# Fitting a minibinder to a Corynebacterium histidine kinase

The surface this binder covers, on a histidine kinase from Corynebacterium, is made of a loop rich in aromatic side chains, a short piece of strand and neighboring helices that mix charged and nonpolar residues. The binder, 66 residues long, lays its first and third helices across it. All structures and binding effects described here come from computation, not measurement.

Target sequence (possibly a single domain of the kinase): MQVPEESDTPPLSVQRVRRVLSARQIEYLTAESGDTGVEFDEVTCWISVGADVLTIRADWPGTLPIERLEDVRTLLRRWHAEHYWPTASFGVRDDGSVTVSAQCAYDFESGAADRQIDSAAAMSCAKINELFREVSGL

Starting binder: SREKKLRMARDMSKFFKKRMEEAGKENVEELAEEMLEKFLEAVDNAENMHELYEKLEEIGEEILSQ

Predicted complex (target, then binder):
């Protein structure tokens, strides 16, 4: 009787993401949407799986007054000229406060090894924290 | 475009170099230089951003494992 061998790059799934985090002894949050949250200081990086794409999203926990909007725009423009990850955007709330969000996306159409999932999550969180430190220094 | 590919390679180079430092490698600069050479070859040879990512990740993990 032969036991089938697993693919070196099995399909991406929420369960695999969670197993990779558990293997690293990283506690995670679960959302009703199925997303997986990893907390790092005051930032939660939300990991989602859809259409073979791993997406990591986070919101900067602070805000800035509307008078700083041009500074934010200038920072994000420079960031995108120098970095591939994350893609960053800003928003303006009804009270005029400025917010910042970040996203990384990885296309794993051909599947991913556990190592690749781990590296994508780790690199995304590191890059998002790097961006958010710059935003916080405004 | 090649500029976009270079941005990905730069991000990944910084990431893996930091991991080499955290792992306590004594020859980080030599490993990073070797990695950079392979990264630039991958930038020139990859057909799209997905293929480039796969190549860069494989190179970085191989160098880190030395």
């Amino acid at each position: 009787m032969q036991v089938p061998e697993e693919s070196d790059t099995p399909p991406l799934s929420v369960q695999r993401v969670r197993r990779v985090l558990s293997a690293r002894q990283i506690e995670y949050l679960t959302a009703e949407s199925g997303d997986t949250g990893v907390e790092f200081d005051e930032v939660t990086c939300w990991i989602s799986v859809g259409a073979d794409v791993l997406t990591i999203r986070a919101d900067w926990p602070g805000t800035l007054p509307i008078e700083r909007l041009e500074d934010v725009r200038t920072l994000l423009r420079r960031w995108h000229a120098e970095h591939y990850w994350p893609t960053a955007s800003f928003g303006v709330r009804d009270d005029g406060s400025v917010t910042v969000s970040a996203q990384c996306a990885y296309d794993f159409e051909s599947g991913a090894a556990d190592r690749q999932i781990d590296s994508a999550a780790a690199m995304s969180c590191a890059k998002i924290n790097e961006l958010f430190r710059e935003v916080s220094g405004l | 475009s090649r500029e976009k590919k270079l941005r990905m390679a730069r991000d990944m180079s910084k990431f893996f170099k930091k991991r080499m430092e955290e792992a306590g490698k004594e020859n980080v600069e030599e490993l990073a230089e070797e990695m950079l050479e392979k990264f630039l070859e991958a930038v020139d040879n990859a057909e799209n951003m997905h293929e480039l990512y796969e190549k860069l990740e494989e190179i970085g993990e191989e160098i880190l494992s030395q």

Each variant adds mutations to the reference, the best binder so far, and is compared with it.

## Helix 3 and the target's aromatic patch

The first variant is I59V, at a helix 3 position with no lasting target contact. Predicted binding is essentially unchanged. Valine stays off the interface too, so the missing methyl group seems to matter little.

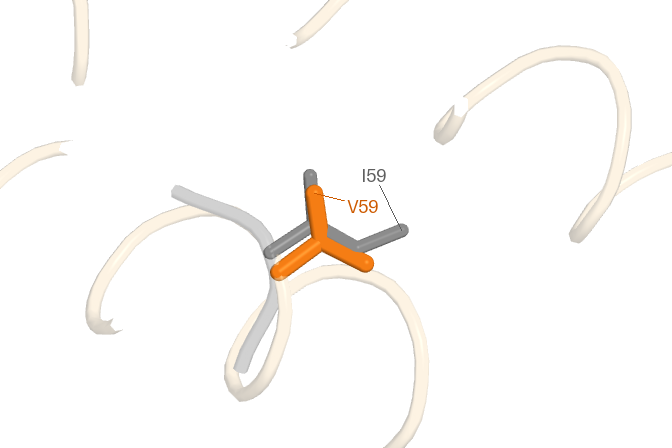
I59V, with no target residue near enough to draw; in the close-ups the old side chain is gray, the new one orange and the target blue. The close-ups each come from a single predicted structure, whose polar contacts are dashed; a bond that most other predictions lack is treated as absent in the text.

Y53F removes the hydroxyl from a ring that sits against the target's W85, Y106 and F108. It is predicted to boost binding and becomes the reference. Phenylalanine keeps the same partners, while the binder's H50 now touches target F108 and its E57 leans against target R115. Burying a hydroxyl without a hydrogen-bond partner is costly, so a plain ring probably suits this greasy patch better.

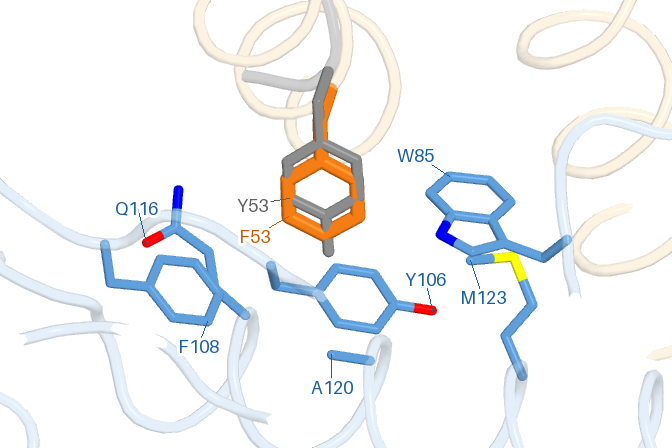
Y53F among target residues W85, Y106, F108, Q116, A120 and M123.

## Along the target's H83–W85 loop and M123 helix

Next come R7I and H50R together. R7 lies along the target's E82, H83 and Y84, while H50 hydrogen-bonds to the backbone of target D107 and touches F108. The pair leaves predicted binding about level. R50 forms salt bridges with target D107 and E109 and a hydrogen bond to S110, but I7 no longer reaches E82. The binder also loses its D11 hydrogen bond to target H83 and its K14 salt bridge to target E130. Gains and losses may cancel.

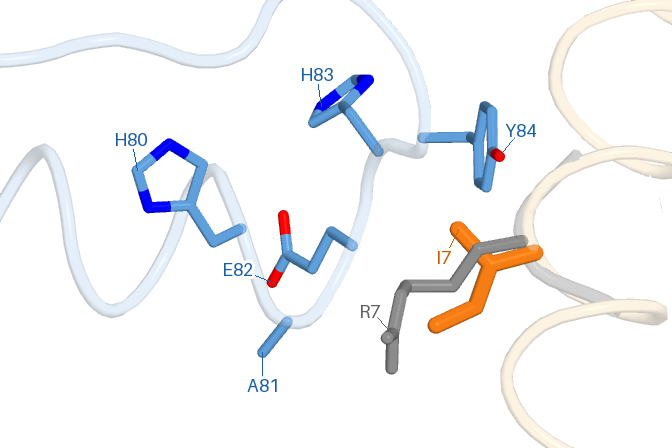
R7I beside the target stretch from H80 to Y84.

R7K changes the same arginine, this time alongside F15Q, which replaces a ring resting on the target's A122 and M123. This variant is predicted to diminish binding. K7 trades target E82 for A81 and a hydrogen bond to the H80 backbone, and Q15 keeps only M123. A polar amide is probably a poor cover for that nonpolar spot, though either mutation could be responsible.

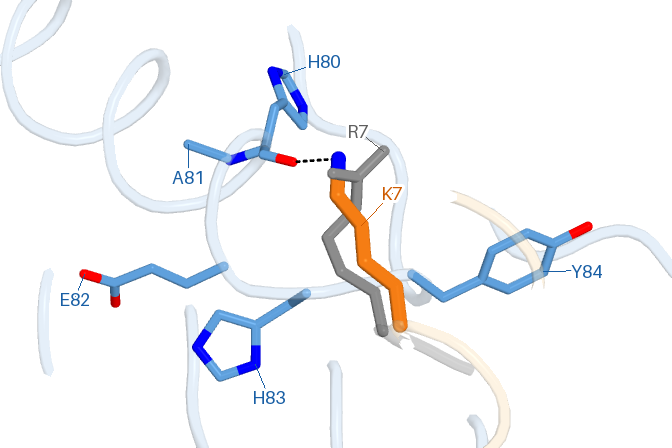
R7K with target residues H80, A81, E82, H83 and Y84.

F15D changes only the ring over target A122 and M123. Predicted binding diminishes. Aspartate holds on to M123 alone, and a short, charged side chain likely cannot replace the ring's broad hydrophobic contact. As in the previous variant, the binder's R19 is no longer close to the like-charged target R24, but any relief is evidently too small to compensate.

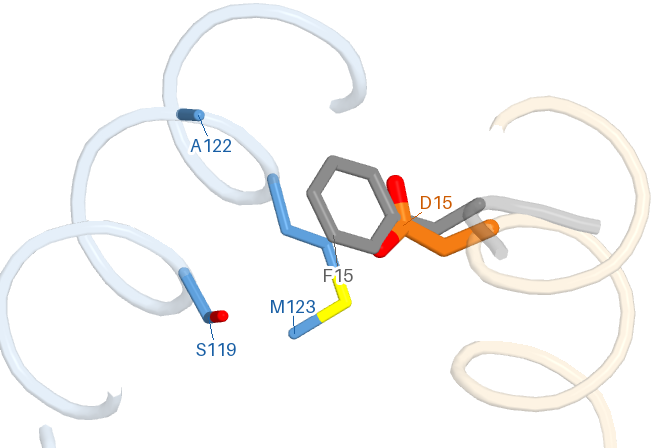
F15D facing target residues S119, A122 and M123.

M8F puts a ring in place of a methionine nestled against the target's Y84 and W85. It is predicted to diminish binding sharply. The model cannot place this binder with confidence, so there are no new contacts to read. Methionine can bend around aromatic neighbors, whereas a rigid ring may not fit.

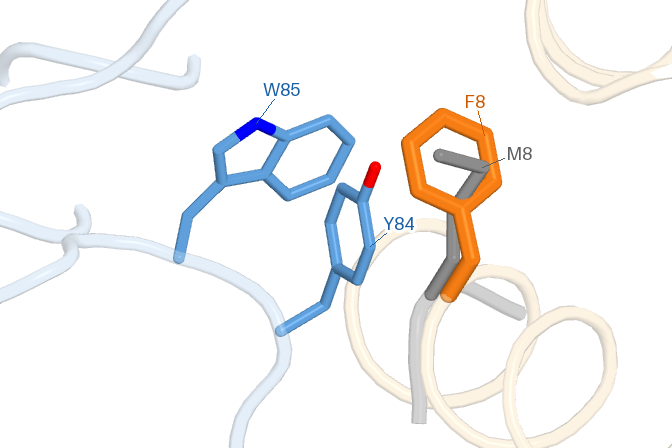
M8F next to the target's Y84 and W85.

R7I returns, now with D11E. R7 runs along target E82 to Y84. D11 hydrogen-bonds to the target's H83 and to the backbone of Y84 and W85, and forms a salt bridge with K127. Together the mutations are predicted to diminish binding. E11 preserves those polar bonds, but I7 misses target E82, binder K4 leaves target Y84, and binder K14 loses target E130. The longer acid may nudge the helix out of place. Since R7I was tolerated alongside H50R, D11E is the likelier culprit, although it is not tested alone.

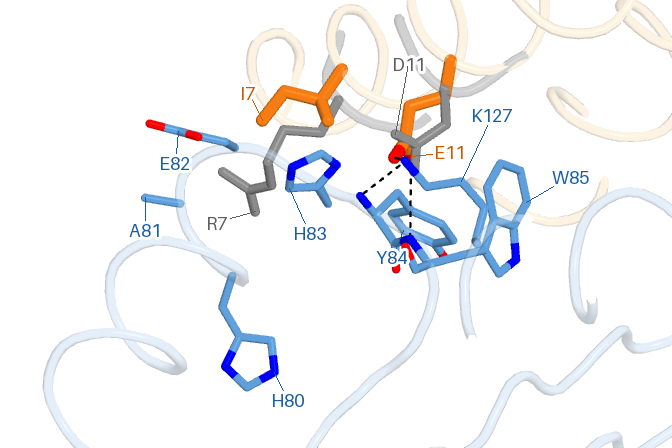
D11E and R7I with the target's H80 to W85 and K127.

D11R reverses the charge of the aspartate that links the target's loop to its K127. The result is a large drop in predicted binding, with no reliable placement of the binder. Arginine cannot accept hydrogen bonds from backbone amides as a carboxylate can, and it would bring bulk and positive charge up to K127. Either could explain the loss.

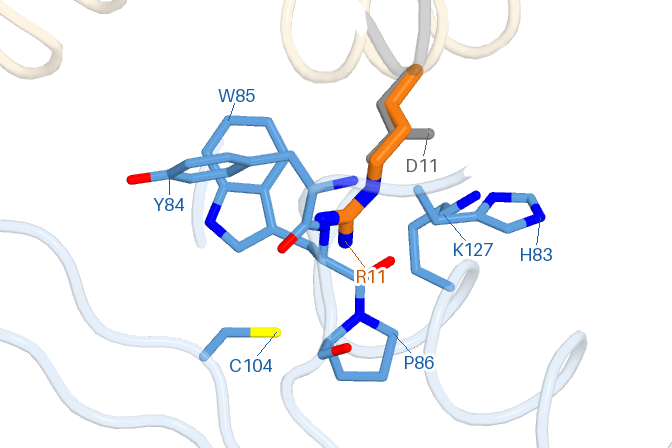
D11R, laid onto the reference pose, with target residues H83, Y84, W85, P86, C104 and K127.

## Around target Y84, A122 and M123

K4I swaps out a lysine near the start of helix 1 that leans on the target's Y84. Binding is predicted to stay much the same. Isoleucine touches that ring too, and the binder's R7 picks up a hydrogen bond to the backbone of target A81. A positive charge seems dispensable at position 4.

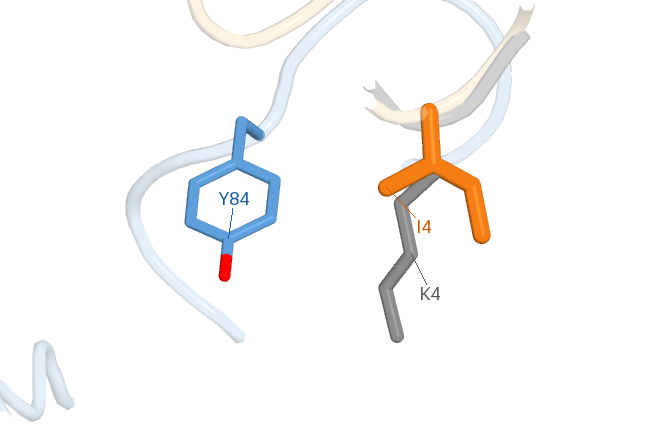
K4I beside target Y84.

K4R alters the same Y84 contact and is paired with K55M, at a position that does not regularly meet the target. Again the prediction hardly moves. R4 hydrogen-bonds to target Y84 and M55 stays clear of the interface. A bond at an exposed edge competes with water, which may be why it adds so little.

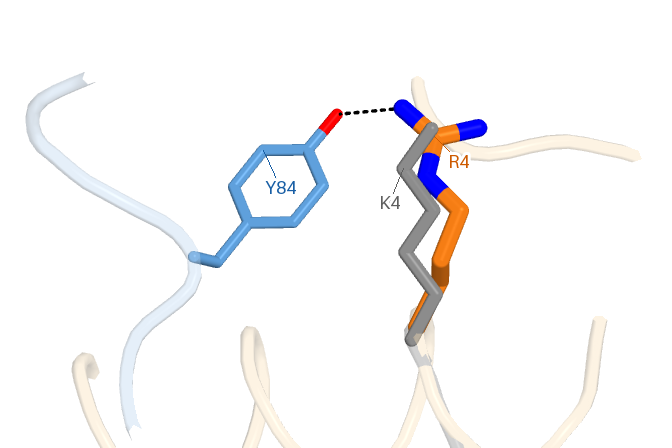
K4R beside target Y84.

F15L and M49Q change the ring over target A122 and M123 and a methionine touching target Y84. The combination is predicted to diminish binding. Q49 still meets Y84, but L15 reaches only M123. Every replacement for F15 has lost A122, suggesting that reach matters as well as hydrophobicity, though the more polar Q49 may share the blame here.

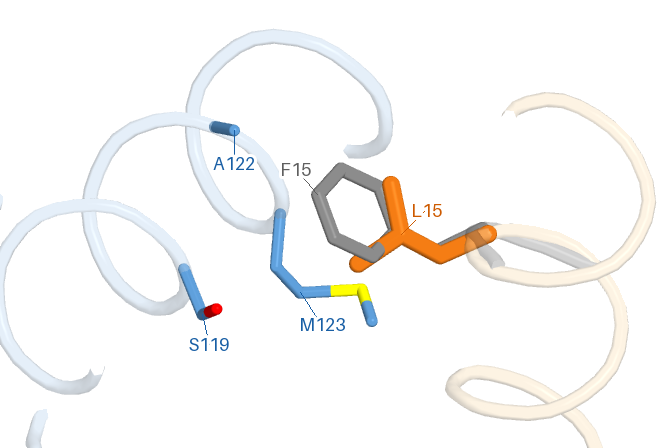
F15L facing target residues S119, A122 and M123.

M8Y places tyrosine where methionine fits against target Y84 and W85. Predicted binding diminishes steeply, and the modelled complex is too uncertain to interpret. With phenylalanine behaving the same way, the trouble is probably the ring's bulk and stiffness more than the hydroxyl.

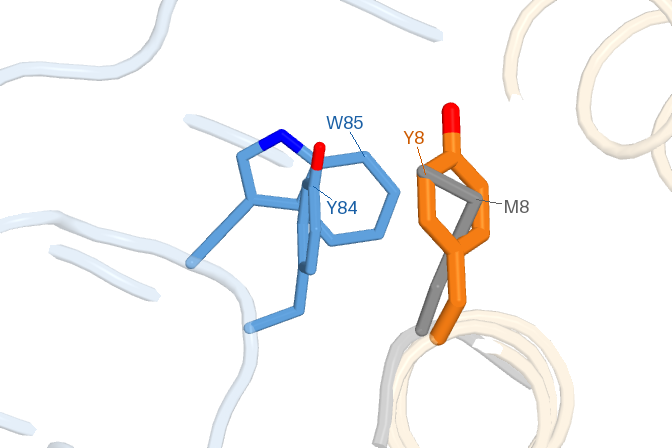
M8Y next to the target's Y84 and W85.

## The rim at target Y84 and R115

K4R appears again, now with E61S. K4 rests on target Y84, and E61 lies against target R115 and forms a salt bridge with it. This variant is predicted to boost binding, and both mutations pass into the new reference. R4 still rests on Y84, S61 touches R115 without the salt bridge, and the binder's H50 loses its contact with target F108. These contacts do not explain the gain. K4R made no clear difference when paired with K55M, which hints at E61S, but neither mutation is tested alone.

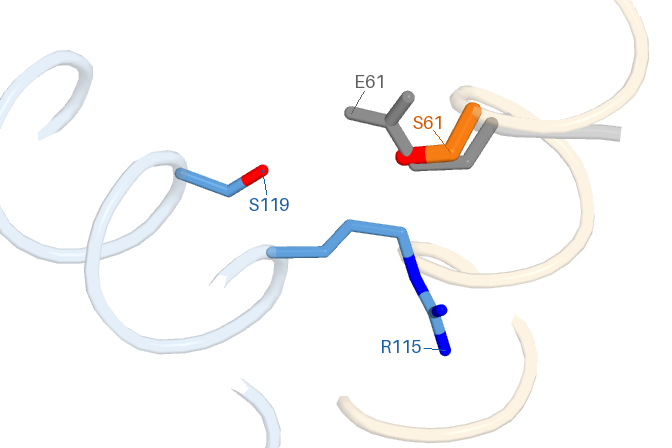
E61S near target residues R115 and S119.

## Binder surfaces outside the interface

I59V is tried on this new reference, where I59 still has no persistent target contact. Predicted binding holds steady. Valine makes no lasting contact either, matching its earlier behavior.

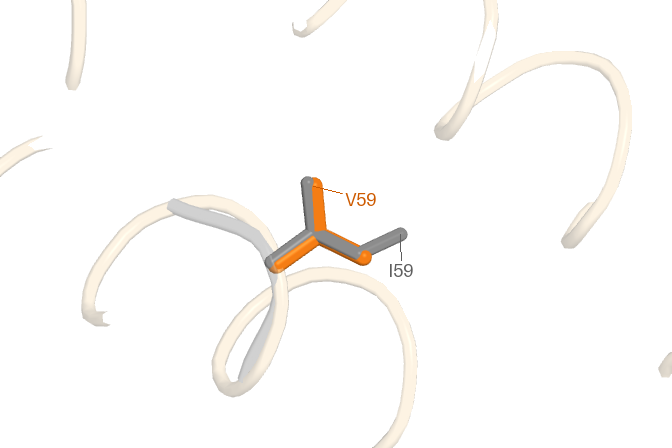
I59V, with no target residue close enough to show.

K55M and E58A remove two charges from helix 3, neither in regular contact with the target. They neither boost nor diminish predicted binding appreciably. Both new side chains remain uninvolved, and the binder's R4 switches from resting on target Y84 to hydrogen-bonding with it, apparently an even trade.

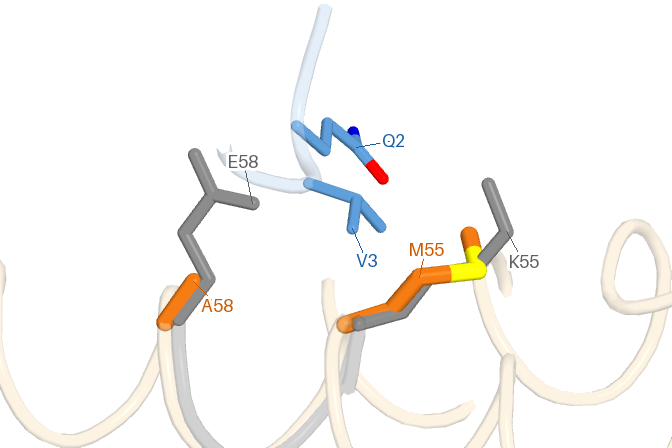
K55M and E58A, with the target's Q2 and V3.

L36Q, in helix 2, is combined with I59V; neither original residue engages the target. The variant comes out roughly even with the reference in predicted binding. The replacements also stay off the interface, which likely explains the result, though it says little about the stability of the binder's own fold.

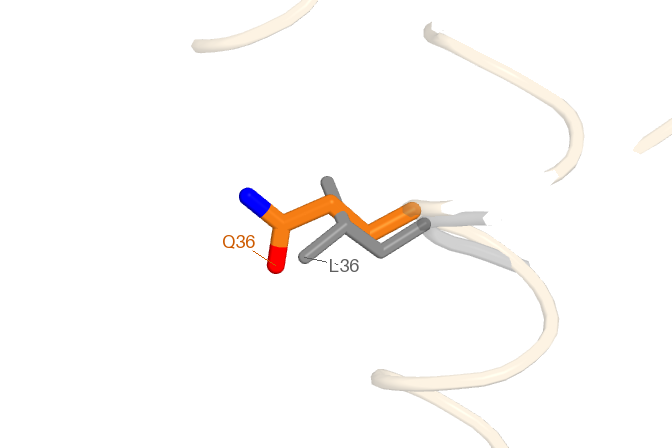
L36Q, with no target residue within drawing range.

E58A by itself trims a glutamate that has no regular partner on the target. Binding is predicted to be about the same. Alanine finds no partner either, and the R4 hydrogen bond to target Y84 reappears without evident benefit.

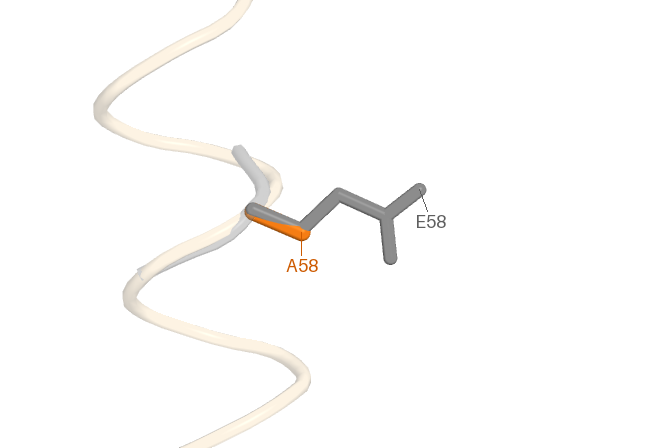
E58A, with no target residue near enough to appear.

## Helix 1 between target W85 and D118

M8A shortens the methionine against target Y84 and W85. It comes with R19Y, which replaces an arginine that forms a salt bridge with target D118 while sitting near the like-charged R24. The two are predicted to diminish binding. A8 still touches both rings, but Y19 only grazes target R24 and A122, and the salt bridge is gone. New contacts from binder H50 to target D107 and F108, and from binder F53 to target A120, do not make up for it. An underfilled space at position 8, the lost charge pair, or both could be the cause.

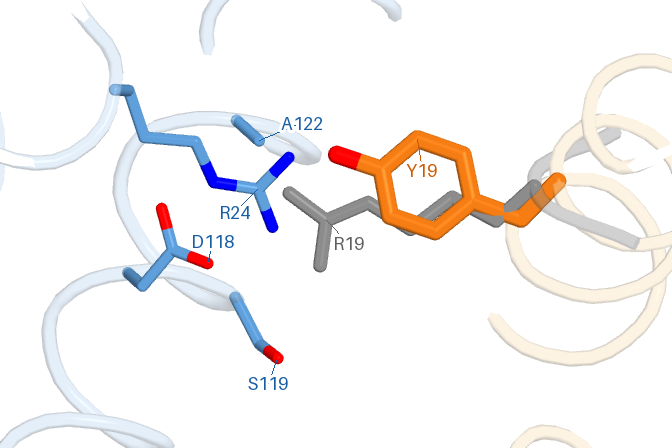
R19Y with target residues R24, D118, S119 and A122.

## What this target asks of a binder

The best design overall carries K4R, Y53F and E61S. It is predicted to bind far better than the starting binder, and its interface is modelled with confidence.

Final binder: SRERKLRMARDMSKFFKKRMEEAGKENVEELAEEMLEKFLEAVDNAENMHELFEKLEEIGSEILSQ

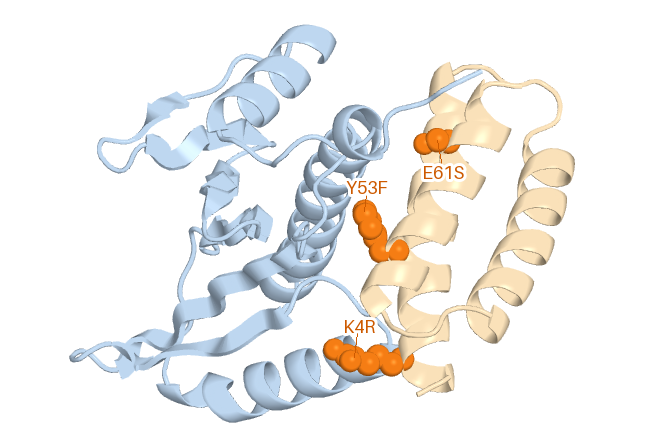
The whole final complex, with the target pale blue, the binder pale orange and side chains that differ from the start as orange spheres.

The predictions favor a binder built around the target's H83–W85 loop. Position 11 suits a short acid that bonds to the loop and pairs with target K127, and position 8 suits a flexible, nonpolar methionine against Y84 and W85. Phenylalanine is favored at position 15, to span target A122 and M123, and at position 53, against W85, Y106 and F108. The binder's M12 (against target W85 and M123) and E57 (paired with target R115) also contribute contacts, but neither is varied here.

The edges look more forgiving. Position 4 accepts lysine, arginine or isoleucine, and position 61 does not appear to need its salt bridge. Changes at positions 36, 55, 58 and 59 offer no clear predicted gain.

Above all, the predictions argue against an aromatic ring at position 8 or an arginine at position 11. They also disfavor aspartate at position 15. With less certainty, because these changes come in pairs, they warn against other smaller side chains at 15, lengthening D11, shrinking M8 or giving up the R19 salt bridge to target D118.